Student: What is the target, and where does the binder sit?

Tutor: It is a protein adenylyltransferase from Methanomicrobiales, possibly one domain of it. The site spans strands, helices and loops, with hydrophobic patches flanked by charged residues.

Student: The target sequence is: MTESQSIKEDVLAKLKVHLPELRERFGIETIGIFGSVSRGEDRPESDVDVLYTFRPGESTLANLVSLGAYLEELFGRKVDLIAERSLSPYIRSEVIAEVVMI

The starting minibinder, 85 residues long, is: MKKLSPEEALKLLEEIAASIAETGKATEEDKEEAERIYNKYEESGPSDDLNADKKIQAAYIAIGRAPEFSDPEEFKEYFRERIGR

Computed backbone of the complex, before any changes:
Amino acid sequence: MTESQSIKEDVLAKLKVHLPELRERFGIETIGIFGSVSRGEDRPESDVDVLYTFRPGESTLANLVSLGAYLEELFGRKVDLIAERSLSPYIRSEVIAEVVMI
Amino acid sequence: MKKLSPEEALKLLEEIAASIAETGKATEEDKEEAERIYNKYEESGPSDDLNADKKIQAAYIAIGRAPEFSDPEEFKEYFRERIGR
């Protein structure tokens, strides 16, 4: 049958390769994807949903802006950044059920 | 202790963006105020609505990117697009 047109594996591969830089430059502690890309159900216009945490003291607007710009250039797509700590308990359980952490 | 609803948080962030568009400057005070609003929203226990959380995060990030825009009208349109207006 037809293979998926999903960017999931490309996104995951890029995140793995770039993780040391994300940690060093932007203070990222953890990062993963969720949503349609993580399920392999993305369409060409789909945003990439990214779940992240910063190391203590690194949660600044400047780091967040720089991270977003970096990832959008890396993936060639809009990125929705969602902080793990901002999620309500209900939403968190749903996101965790589908998230692919690097 | 007053909780910050998604609607209140978005409105406050929209007000900062409107001020930036009007003055043509994104000041450090604007960024600090946006950060206070975002942190208060986050600490208040955001809603069970992921789309609202995404809009608040997008508004916050957009304010942080305001200095990248030399034309206030471009920033205004960018902000509206990011929050789904």

How are variants judged?

Tutor: Structures and outcomes are computed, not measured, with each binding change reflecting how a model rates the predicted interface. Each variant is compared with the working design, the best so far.

Student: What do binder mutations P46→G and Q57→E do together?

Tutor: They are predicted to strengthen binding, and both enter the working design. In helix 3, E57 keeps glutamine's hydrogen bond to target Y52 and contact with L81, adding packing against Y52 and I82 and a hydrogen bond to the A83 backbone. Loop residue G46 largely loses proline's contact with target S86, but binder S47 gains a backbone hydrogen bond to target S88. The credit cannot be divided.

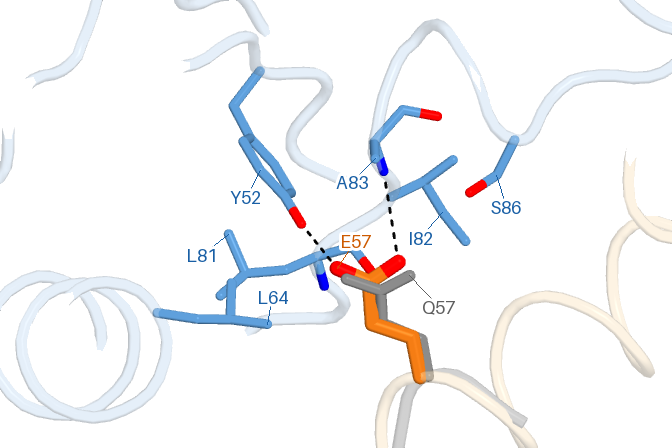
Q57→E near target Y52, L81, I82 and A83, with the old side chain gray, the new one orange and target residues blue. Here and below, any dashes link polar atoms that lie close in one sampled model; the text counts only contacts that most of the models share.

Student: What about Y60→I in helix 3?

Tutor: It scores below the working design. Tyrosine lies against target L61 and L64, whereas isoleucine reaches only L61. The larger ring probably covers this hydrophobic patch better.

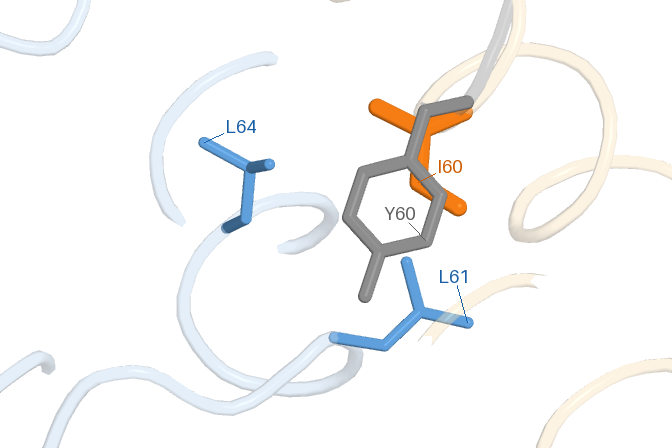
Y60→I beside target L61 and L64.

Student: And E42→R with E57→L?

Tutor: Predicted binding is sharply reduced, and the binder cannot be reliably placed. E42, in helix 2, has a salt bridge with target R85, which arginine might repel, and leucine cannot make E57's hydrogen bonds. Either or both could be responsible.

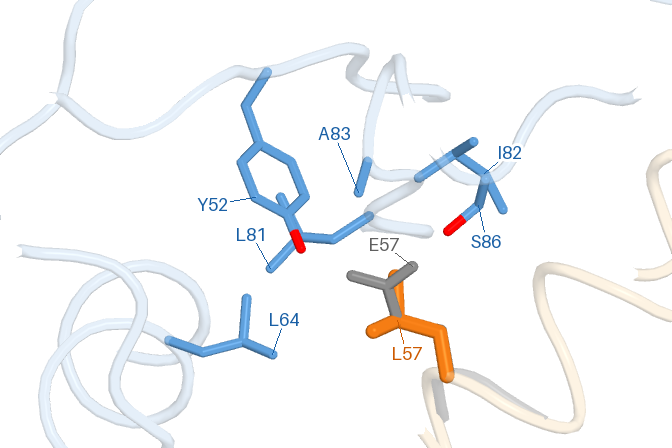
E57→L laid onto the earlier design's pose, near target Y52, L81, I82 and A83.

Student: How does E81→G in helix 4 fare?

Tutor: It is predicted to be highly damaging, leaving the pose uncertain. Glycine removes a salt bridge to target K78 and may also loosen the helix.

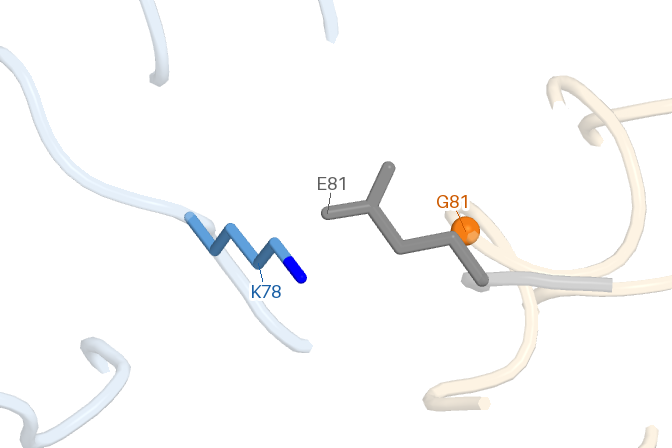
E81→G laid onto the earlier design's pose, beside target K78.

Student: What happens with K54→F in helix 3?

Tutor: It scores far below the working design, with no dependable pose. K54 forms salt bridges with target D49 and D80 and rests against D80 and I82. An uncharged ring presumably leaves those carboxylates without a partner.

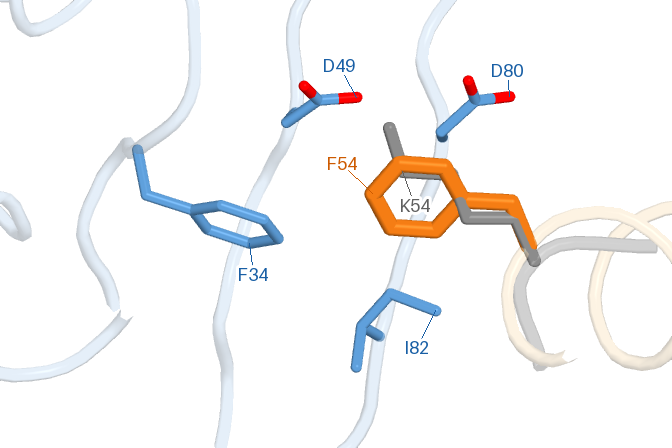
K54→F near target F34, D49, D80 and I82.

Student: And I61→Y, in the same helix?

Tutor: Predicted binding is essentially unchanged. Tyrosine keeps isoleucine's contacts with target L64, V65 and L81, reaches G68 and hydrogen-bonds to the A69 backbone. There seems to be room for a ring, but no reward, so I61 stays.

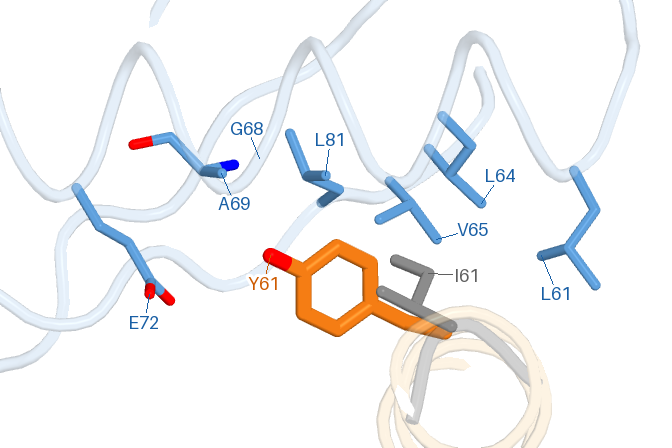
I61→Y among target L64, V65, G68, A69 and L81.

Student: What does D53→A do, also in helix 3?

Tutor: Predicted binding is greatly improved, and A53 joins the working design. Aspartate only grazes target I82, S86 and I91, and alanine likewise grazes I82, S86 and L87. Removing a charge from largely hydrophobic surroundings may help, as may alanine's preference for helices. Elsewhere, binder E35 gains packing and a hydrogen bond with target L61, and binder Y41 meets target S86, while binder L50, K54 and I61 lose some packing.

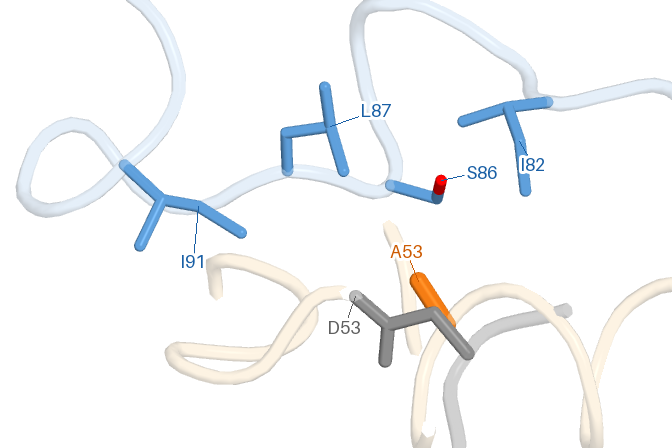
D53→A near target I82, S86, L87 and I91.

Student: What about E57→L alone?

Tutor: It is computed to be unfavorable. Leucine still sits against target Y52, L81 and I82 but cannot hydrogen-bond to Y52, suggesting that the polar tip matters. The hydrogen bond from binder E35 to the target L61 backbone also goes, as does the salt bridge from binder K54 to target D80.

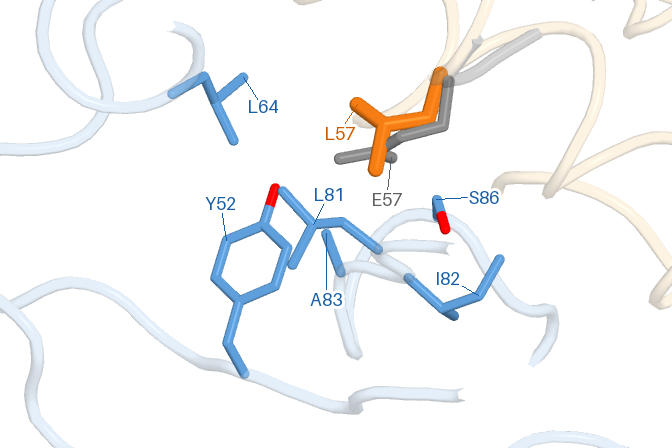
E57→L near target Y52, L81, I82 and A83.

Student: And E42→L?

Tutor: It is predicted to be tolerated, without gain. Leucine gives up the salt bridge but lies against target R85 and S86. The negative charge appears dispensable, though that does not mean a positive one would fit.

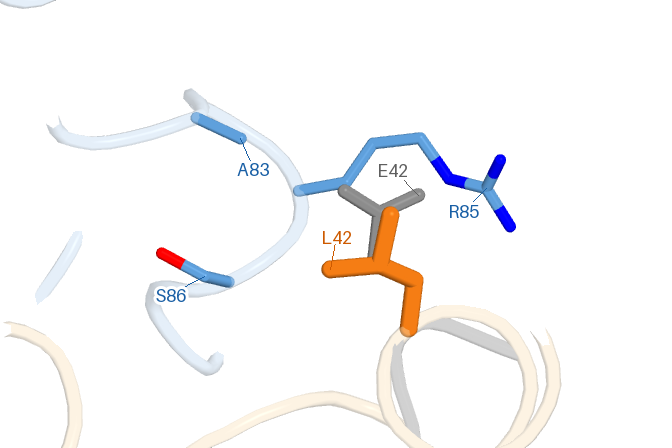
E42→L beside target A83, R85 and S86.

Student: What comes of K31→Y in helix 2?

Tutor: It scores level with the working design. Both side chains lean on target L61, so lysine's hydrocarbon stretch apparently serves as well as a ring.

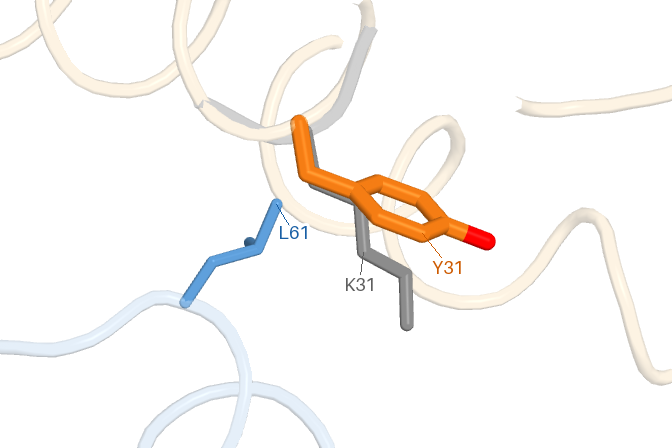
K31→Y beside target L61.

Student: How about Y38→Q with S47→Q?

Tutor: The pair is predicted to weaken binding. In helix 2, Q38 loses tyrosine's light contact with target Y52, A83 and S86. In the loop, Q47 keeps the backbone-to-backbone hydrogen bonds with target S86 and S88 but loses a further bond to S88. Binder E35's packing against target L61 and binder K54's bridge to target D80 also disappear. Neither mutation can be singled out.

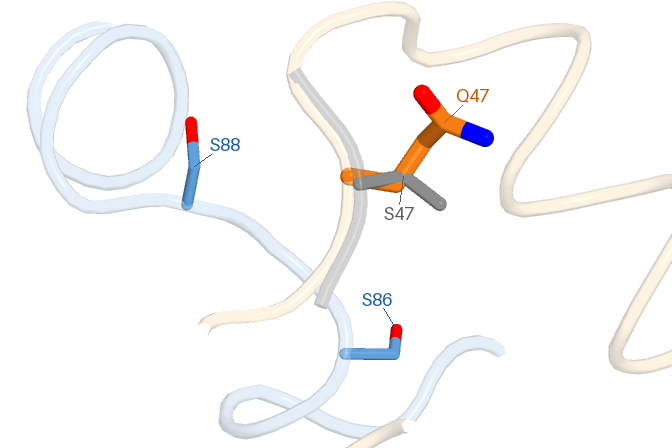
S47→Q beside target S86 and S88.

Student: And T23→R in helix 1?

Tutor: Predicted binding stays about the same, and neither residue has a lasting target contact. Binder K54's bridge to target D80 is lost here too, so that loss alone need not be costly.

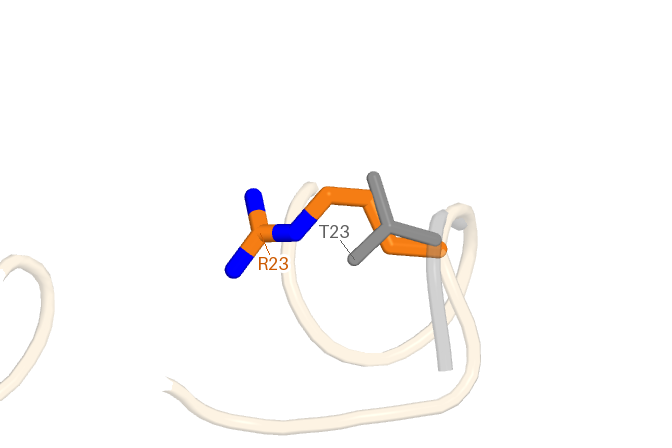
T23→R, with no target residue close enough to draw.

Student: What about E77→K in helix 4?

Tutor: The charge reversal is predicted to be tolerated, probably because neither side chain steadily engages the target.

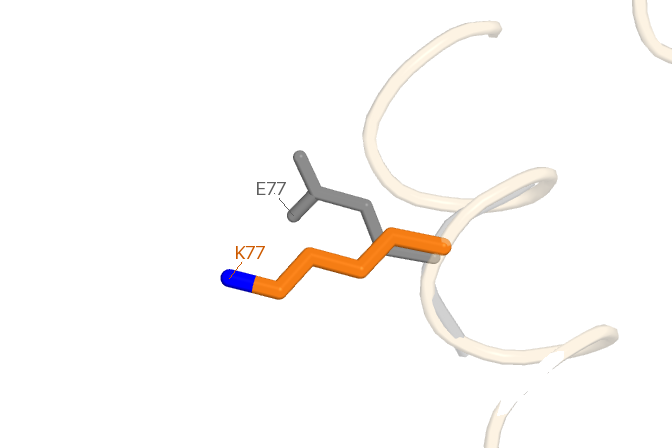
E77→K, with no target residue near enough to show.

Student: What does E43→D do in helix 2?

Tutor: It scores about even with the working design. Aspartate forms a salt bridge with target R85, which glutamate only brushes. Such pairs often add little when water competes for both charges.

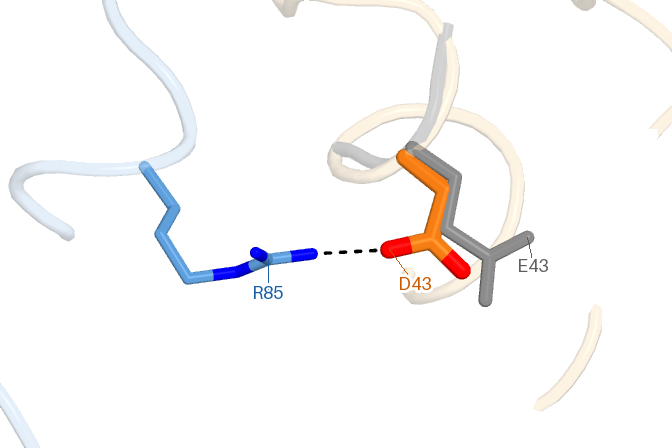
E43→D beside target R85.

Student: And E43→D with R65→K?

Tutor: Predicted binding is again unchanged. D43 pairs with target R85, and in helix 3 lysine rests on target V65 just as arginine does.

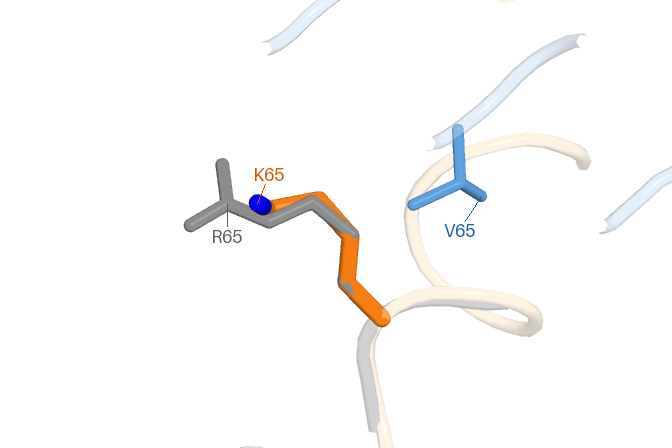
R65→K beside target V65.

Student: How does D49→S in the binder's loop fare?

Tutor: It is computed to be neutral. Both residues make only glancing contact with target I91, so the position probably contributes little.

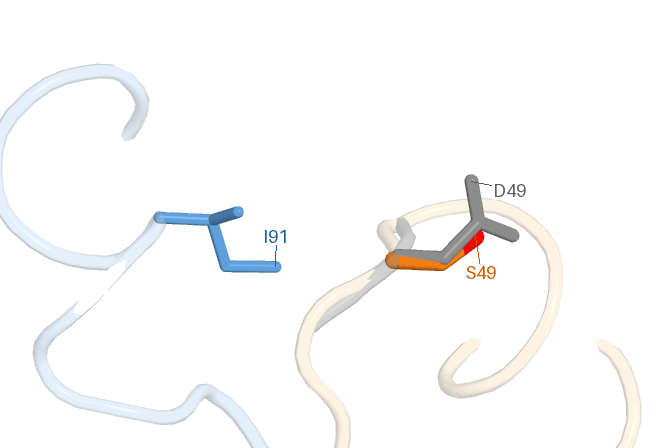
Binder D49→S near target I91.

Student: What about E43→D with E77→K?

Tutor: Together they score much like the working design, as each does alone. D43 bridges to target R85, and K77 has no stable target partner.

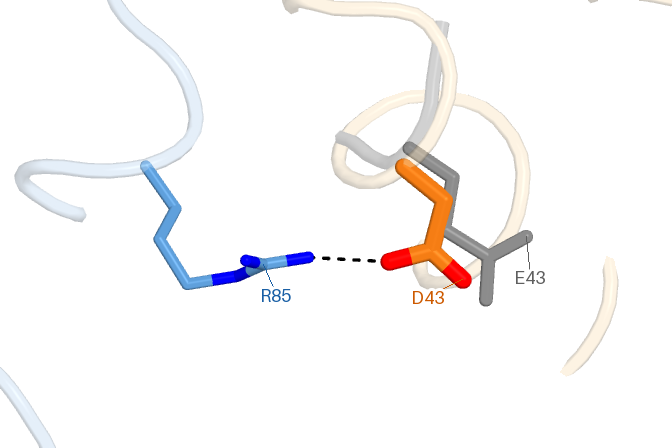
E43→D next to target R85.

Student: And A53→N with E77→A?

Tutor: This variant is predicted to weaken binding severely, and its placement is unreliable. Alanine at 53 sits close to target I82, S86 and L87, while E77 has no steady contact. Since position 77 accepts lysine and position 53 fares much worse with aspartate, the similarly shaped, polar asparagine is the likelier cause, though it is not tested alone.

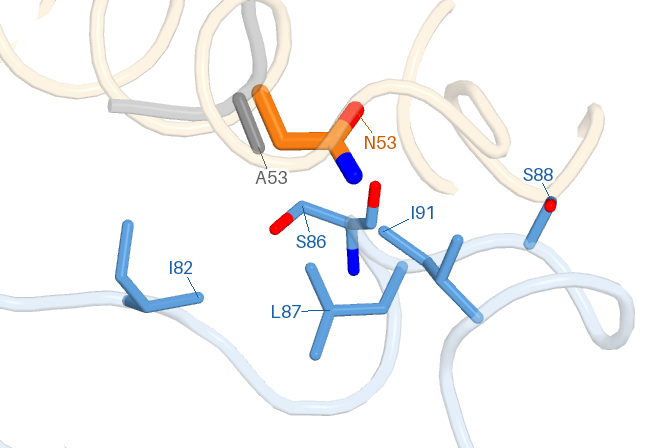
A53→N laid onto the earlier design's pose, near target I82, S86, L87 and I91.

Student: Which design is best overall?

Tutor: The one carrying P46→G, D53→A and Q57→E, which scores far above the start and has a confidently predicted interface. Its sequence is: MKKLSPEEALKLLEEIAASIAETGKATEEDKEEAERIYNKYEESGGSDDLNAAKKIEAAYIAIGRAPEFSDPEEFKEYFRERIGR

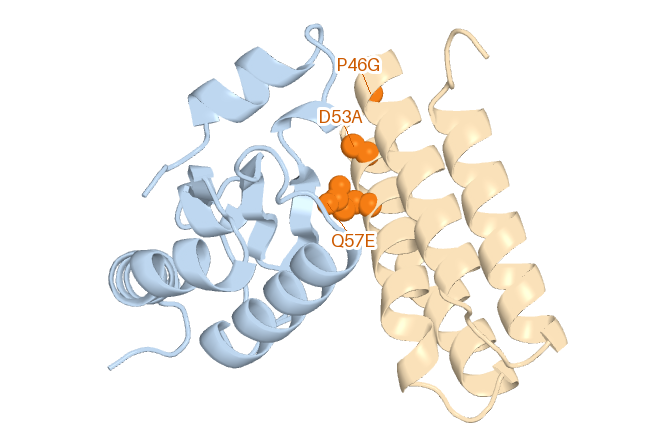
The final complex, target pale blue and binder pale orange, with side chains that differ from the start as orange spheres.

Student: So what does this target want from a binder?

Tutor: The predictions favor an interface centered on binder helix 3: a small nonpolar residue at 53 near target I82 and L87, a positive one at 54 facing target D49 and D80, a hydrogen-bonding one such as glutamate at 57 for target Y52, and a large aromatic at 60 over target L61 and L64. Position 61 accepts isoleucine or tyrosine against target L64 and L81.

Around that core, they favor keeping binder E81, which can pair with target K78, and the loop with G46 and S47 along target S86 and S88. Avoid aspartate and probably asparagine at 53, phenylalanine at 54, leucine at 57, isoleucine at 60 and glycine at 81, and be wary of arginine at 42 facing target R85. The extra contacts tried at 43 and 61 bring no predicted gain in binding.